Target: Thioredoxin-like fold domain-containing protein from Saccharomycetales.

Target sequence: MPSARLDKAVCAQPDTGRAVPGETREQDSGDRQRPQEDWRAQRNKSTILRLSATMAIAPRYAKSHVYNGPAGLSGGLRHTVQLYLDYNCPFSGKLFRKITGDVIPLLEKKNLLDKFSFVFMNVIQPWHYVGSGAYHEVALAVAKVYPEQFWQFSGVLWDNIMTDSLSYEKTKKQVLATAIDLAAQHLDHVEPAKLWEQVAVPEGGQNQLQKDIKYFTRYHRTVGVHVTPTVFVDGMVVGSIESSTQPEKIVEILESLLD

Starting minibinder sequence: SPGLSPEERERQDAEAREKLLALAQELTAALVAMMRNPDSDEADFDEIMRRFLEKLDREDVGNEEQRQYTRRAAENLR

Computed backbone of the complex, before any changes:
């Protein structure tokens, strides 16, 4: 049985390999109206380029949400492929499986995988399921405690939770328990108590997962994502990549971005 | 049904819940197979849901409120 799971491939190095600032003579035209930031821009070209190349997701999510290929795969500048996905959306699950099971292996076979970073972007769509937010909470708890297993856990969720959207009988606590039990059953060395600690509301009223949910929700709203799945490459929507797009066509589209 | 004893009514309710669970498991398997098939599309989803809703309309599967909720939820998944 071919598995599309990325058991070893979740933790990716942040794209930090930017070169030392290039040798650039100063092009000072004598204009003193430039802000302090403007005159430094030339001197910090590699820093500016790095920010442009890595603005796909906050660095704190790099180990869990960014896939850069097998451990040790060399990575220069990469194109970013953001996947905006909801766990209770079957077409999100279809695209996720196509990317992880067909596209990534094809890119690896062509020695092109090192040209791309795949970035998981959480989207909560309440009309898919009222409990969708709770599934994302547990996935983000996994991302925090077991970051290298986040992509694998996401696949486990799509394999097991689709029928929850057909019922309103589960409480939020029952949804959390379902997801934590799935993590314990399918992932390596999971301690359920550590995940329960993450989803609990501590004394003082706030946990990091609510901040993570706010981050992803505000992010997709800011860039205009209102349907799932949606694919961005280098920060621009690519409407020709849909859940029904053939894997070979997706590879062709991605290859067309390379020089 | 007229004249059902409390014990027979509870047994019928349990059987209906079991049938609904079995249908939900069949739907999960069909959706997972669709998600894993690179050649599938929205037409395959529509057919899976159509067949599920036809089975759901059988009289001994759930109650009318559950069936109505499930129909709306299925449309919203698309």

All structures and binding effects described here were predicted by computation, not measured.

## Step 1

With the starting sequence as the working design, Asn37Asp, Phe52Tyr and Arg78Glu lowered predicted affinity and were dropped. Binder loop residue 37 kept its backbone hydrogen bond to target Lys94, residue 52 in helix 2 still lay against target Leu166, and terminal residue 78 still grazed target Phe91. These unchanged contacts did not explain the loss.

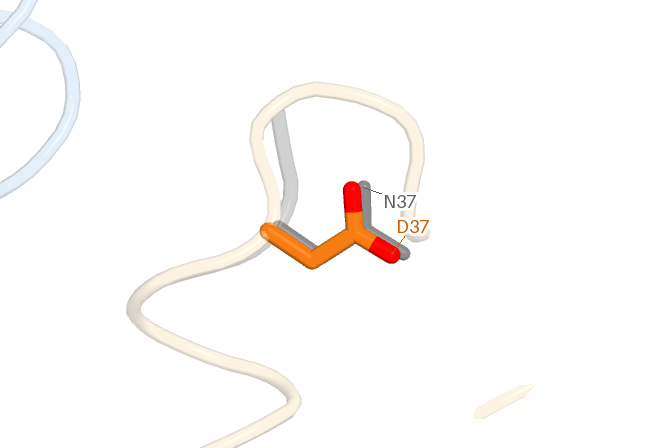
Asn37Asp, with no target residue near enough to draw; close-ups show old side chains in gray, new ones in orange and target residues in blue. These views use one predicted model apiece and draw its polar contacts as dashes; a bond that most other predictions lack is treated as absent in the text.

## Step 2

Applied to the working design, Pro38Tyr, Glu65Thr and Thr70His were predicted to strongly disfavor binding. The binder's loop residue Pro38 had contacted target Lys98 and Pro247, while Glu65 and Thr70 in helix 3 had hydrogen-bonded to target Tyr168 and the Leu166 backbone, respectively. The mutant could not be placed reliably, leaving its contacts unknown, and was discarded.

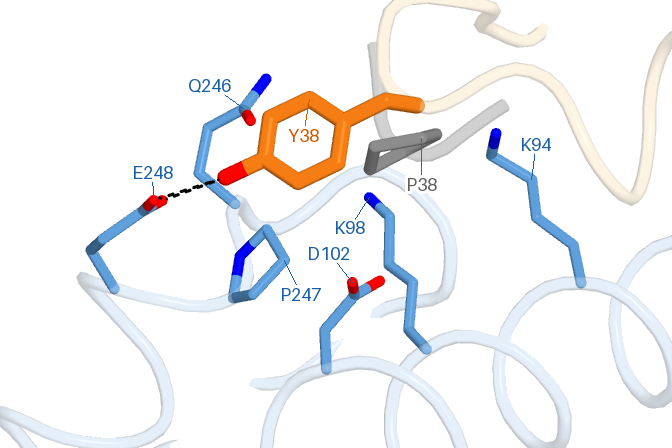
Pro38Tyr near target Lys98, Asp102 and Pro247.

## Step 3

The computed effect of Met34Ile and Leu77Trp on affinity was detrimental, and neither was kept. In binder helix 1, residue 34 remained marginal to the interface. In helix 3, Trp77 retained leucine's contacts with target Pro90 and Ser165, reached His128, Met162 and Leu166, and hydrogen-bonded to Ser165. The bulky ring may have fitted poorly despite touching more surface.

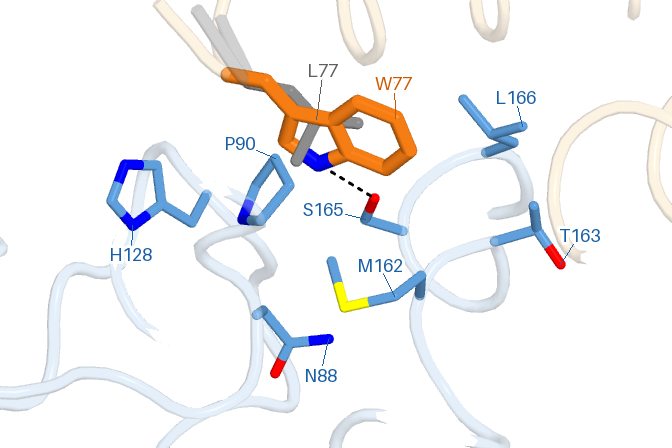
Leu77Trp among target Pro90, His128, Met162, Ser165 and Leu166.

## Step 4

Relative to the working design, Met35Leu and Tyr69Gly sharply lowered predicted affinity and were rejected. In binder helix 1, the shorter Leu35 still met target Pro90, Gly93 and Lys94 but lost Trp158. In helix 3, glycine gave up tyrosine's packing along target Leu166, Ser167 and Tyr168. Either loss could have outweighed a new backbone hydrogen bond from binder Pro38 to target Gln246.

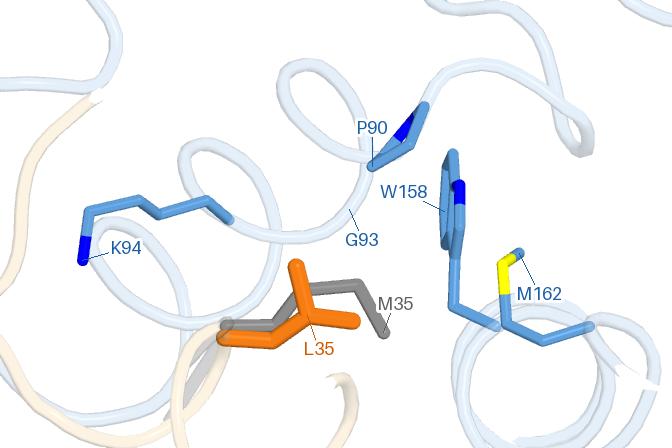
Met35Leu beside target Pro90, Gly93, Lys94 and Trp158.

## Step 5

Introduced into the working design, Asn37Trp and Pro38Glu strongly disfavored modelled binding and were dropped. Binder loop residue 37 kept its backbone bond to target Lys94. Its neighbor Glu38 still touched target Pro247, but lost the backbone bond to Lys98 and sat near Glu248. Charge repulsion or the loss of proline's rigidity may have contributed.

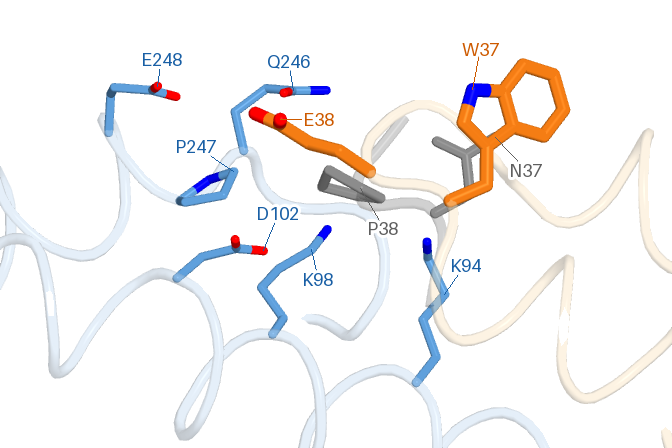
Pro38Glu and Asn37Trp near target Lys94, Lys98, Pro247 and Glu248.

## Step 6

The predicted effect of Phe52Met and Tyr69Gln on affinity was detrimental, so the working design stood. Both binder rings had rested on target Leu166; Met52 made no lasting contact, and Gln69 retained only target Tyr168. Binder Thr70 and Ala73 also lost interactions with Leu166, suggesting poorer coverage of this hydrophobic spot.

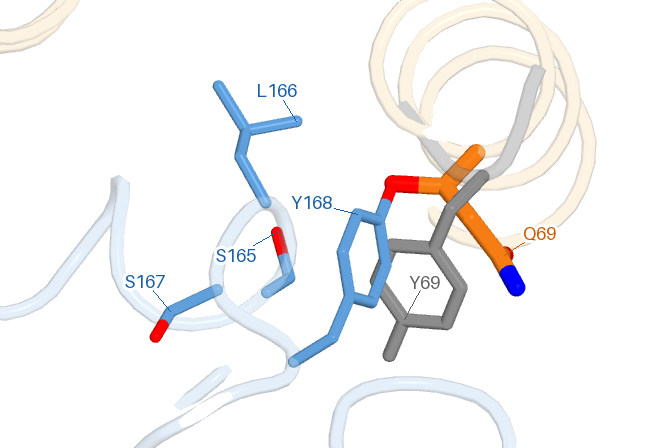
Tyr69Gln alongside target Leu166, Ser167 and Tyr168.

## Step 7

Against the working design, Gln66Lys and Leu77Arg greatly lowered predicted affinity and were discarded. In binder helix 3, Lys66 turned a hydrogen bond with target Glu169 into a salt bridge. Arg77 kept target Pro90 but traded Ser165 packing for a backbone bond to His128, and binder Thr70 lost its bond to target Leu166. Placing a charge at a leucine's packing site may have cost more than the salt bridge returned.

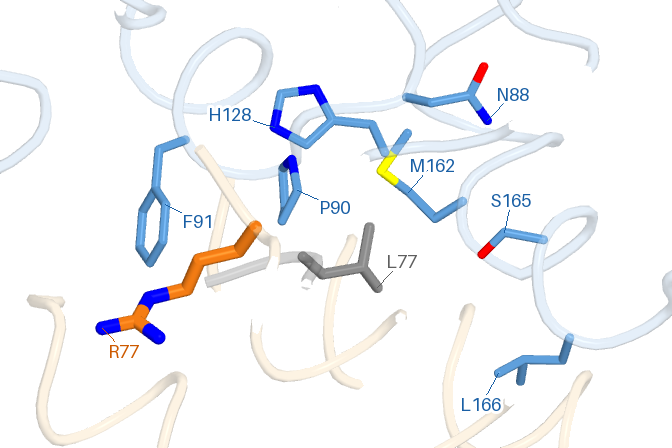
Leu77Arg near target Pro90, His128 and Ser165.

## Step 8

Applied to the working design, Thr28Ser and Asp39Ala favored predicted binding, and both were carried forward. In binder helix 1, threonine's hydrogen bond to target Thr163 gave way to serine packing against Met162 and Thr163. In the loop, Ala39 lost aspartate's bond to target Gln246, while binder Pro38 gained contact with target Asp102. Smaller side chains may have allowed a closer fit, though neither mutation was tested alone.

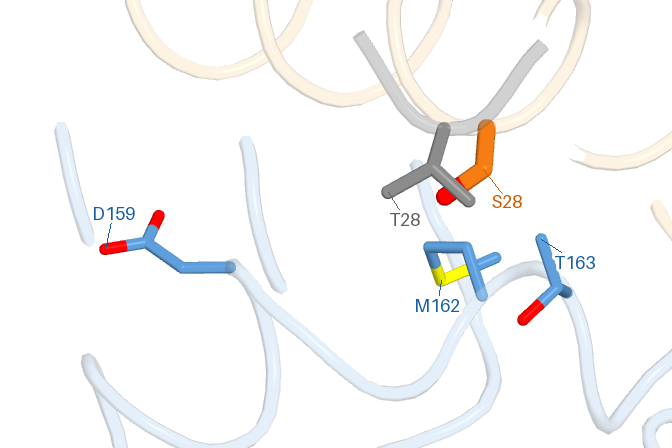
Thr28Ser beside target Asp159, Met162 and Thr163.

## Step 9

The expected effect of Leu31Phe and Asn76Arg on affinity was detrimental, and neither was retained. In binder helix 1, Phe31 pressed against target Met162, which leucine had only grazed, but binder Met35 lost its own Met162 contact. In helix 3, Arg76 replaced packing against target Trp127 with a hydrogen bond to its backbone. The new contacts may have displaced more useful ones.

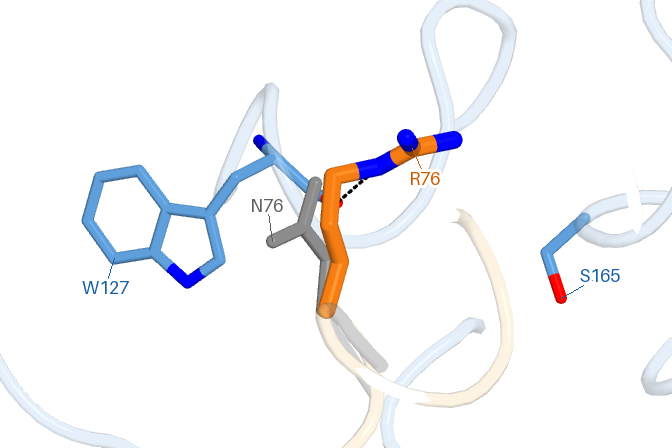
Asn76Arg near target Trp127 and Ser165.

## Step 10

With the working design as baseline, Met34Trp and Asn37Asp raised predicted affinity and were adopted. Methionine had only brushed the target from helix 1, whereas Trp34 covered target Pro90, Phe91 and Lys94 and made a backbone hydrogen bond to Lys94. Its broad ring plausibly suited those rings and the lysine's aliphatic stem. Binder Asp37 kept the existing backbone bond, but a contribution from its charge could not be excluded.

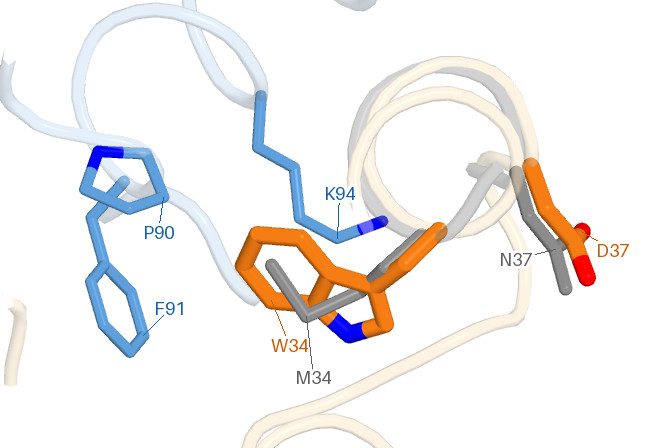
Met34Trp and Asn37Asp with target Pro90, Phe91 and Lys94.

## Step 11

In the working design, Phe52Leu and Arg78Tyr were predicted to be binding-neutral and were not kept. Binder Leu52 lost contact with target Leu166, while binder Leu27 shifted from target Thr163 onto Leu166, perhaps compensating. Terminal Tyr78, like arginine, only skimmed target Phe91. A ring at binder position 52 therefore appeared dispensable here.

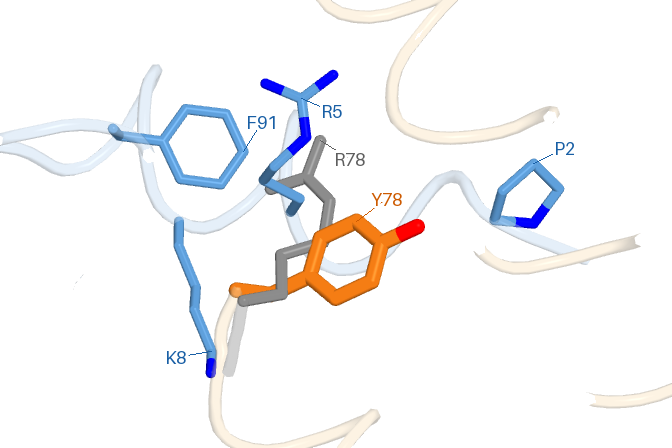
Arg78Tyr, with the old binder laid onto the new pose, near target Pro2, Arg5, Lys8 and Phe91.

## Step 12

The computed effect of Phe45Tyr, Gly62Asn and Gln66Met on affinity was beneficial, and all three entered the working design. Tyr45 in binder helix 2 preserved ring packing against target Pro90 and Phe91, and loop residue Asn62 made no persistent contact. In helix 3, Gln66 had by now only grazed target Glu169, whereas Met66 lay against target Tyr168, a pairing that suits methionine. Binder Arg17 also gained a salt bridge to Glu169. No single mutation could be credited.

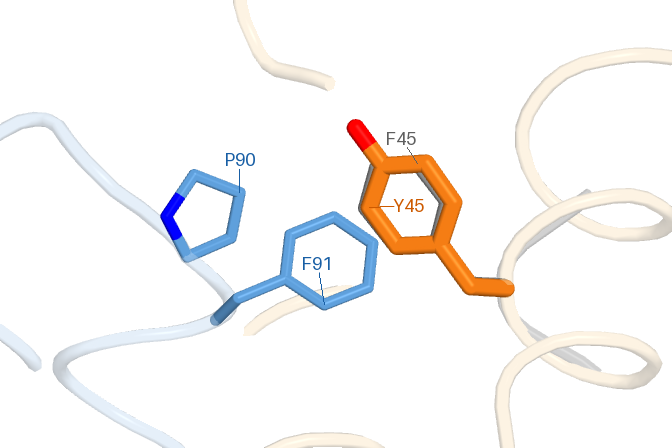
Phe45Tyr beside target Pro90 and Phe91.

## Step 13

Compared with the working design, Asn76Ser and Arg78Phe lowered predicted affinity and were dropped. Near the binder's C-terminus, residue 76 remained peripheral, while Phe78 kept contact with target Phe91 and added a backbone bond to His128. Farther away, binder Ser28 lost its packing against target Met162 and its hydrogen bond to Thr163, possibly outweighing that gain.

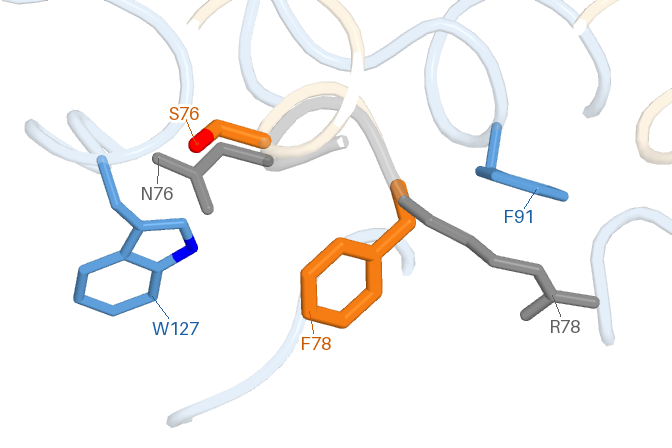
Arg78Phe and Asn76Ser near target Phe91 and Trp127.

## Step 14

Applied to the working design, Phe52Trp and Glu65Met were modelled as binding-neutral and were set aside. Trp52 in binder helix 2 met target Leu166 as phenylalanine had. Met65 in helix 3 gave up glutamate's hydrogen bond and most of its contact with target Tyr168, suggesting that these mattered little or that the larger ring compensated.

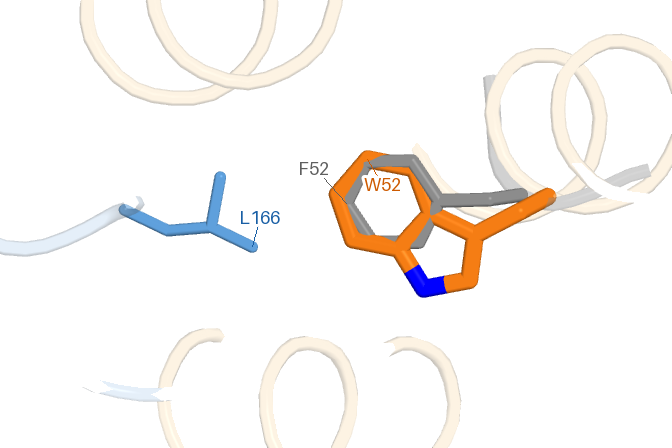
Phe52Trp beside target Leu166.

## Step 15

No appreciable effect on affinity was expected from Leu21Ala and Asp37Gln, so the working design was unchanged. In binder helix 1, Ala21 lost only a glancing contact with target Thr163. In the loop, Gln37 bonded to target Lys94 through its backbone, as every residue tried there had done, consistent with a minor role for the side chain.

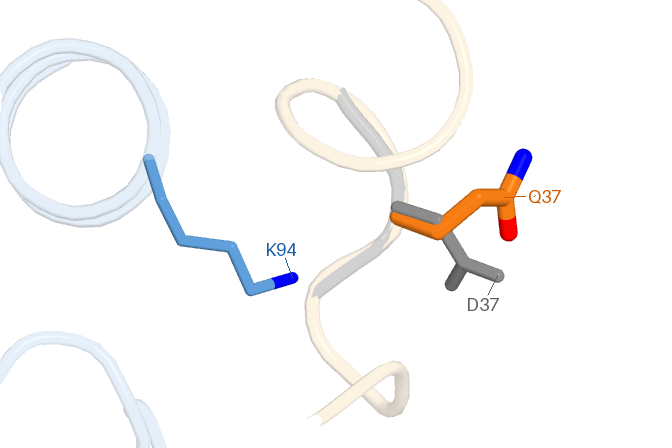
Asp37Gln beside target Lys94.

## The design and its target

The best design came from step 12 and was predicted to bind far better than the start. It carried Thr28Ser, Met34Trp, Asn37Asp, Asp39Ala, Phe45Tyr, Gly62Asn and Gln66Met.

Final sequence: SPGLSPEERERQDAEAREKLLALAQELSAALVAWMRDPASDEADYDEIMRRFLEKLDREDVNNEEMRQYTRRAAENLR

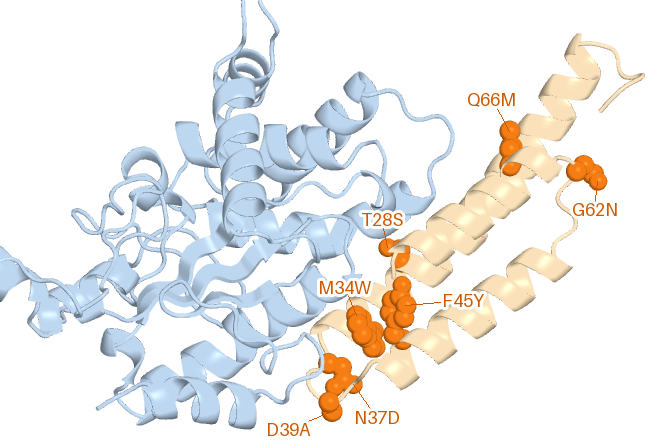
The final complex, with the target in pale blue, the binder in pale orange and side chains that differ from the start as orange spheres.

Because mutations came in groups, preferences at single positions remained inferences. Around target Pro90, Phe91 and Lys94, the predictions favored broad hydrophobic coverage: tryptophan at binder position 34, an aromatic ring at 45, leucine at 77, and a methionine at 35 long enough to reach target Trp158. Along target Leu166 to Tyr168, they favored tyrosine at binder position 69 and methionine at 66, while 52 tolerated leucine or tryptophan. Small side chains suited binder positions 28 and 39, and proline suited 38. Binder Arg17 and Arg36 supplied salt bridges to target Glu169 and Asp159, respectively.

The predictions argued against replacing binder Pro38, trimming Tyr69, or putting bulk or charge at position 77. They favored covering both target patches while preserving existing packing, since extra hydrogen bonds or salt bridges often accompanied weaker predicted binding.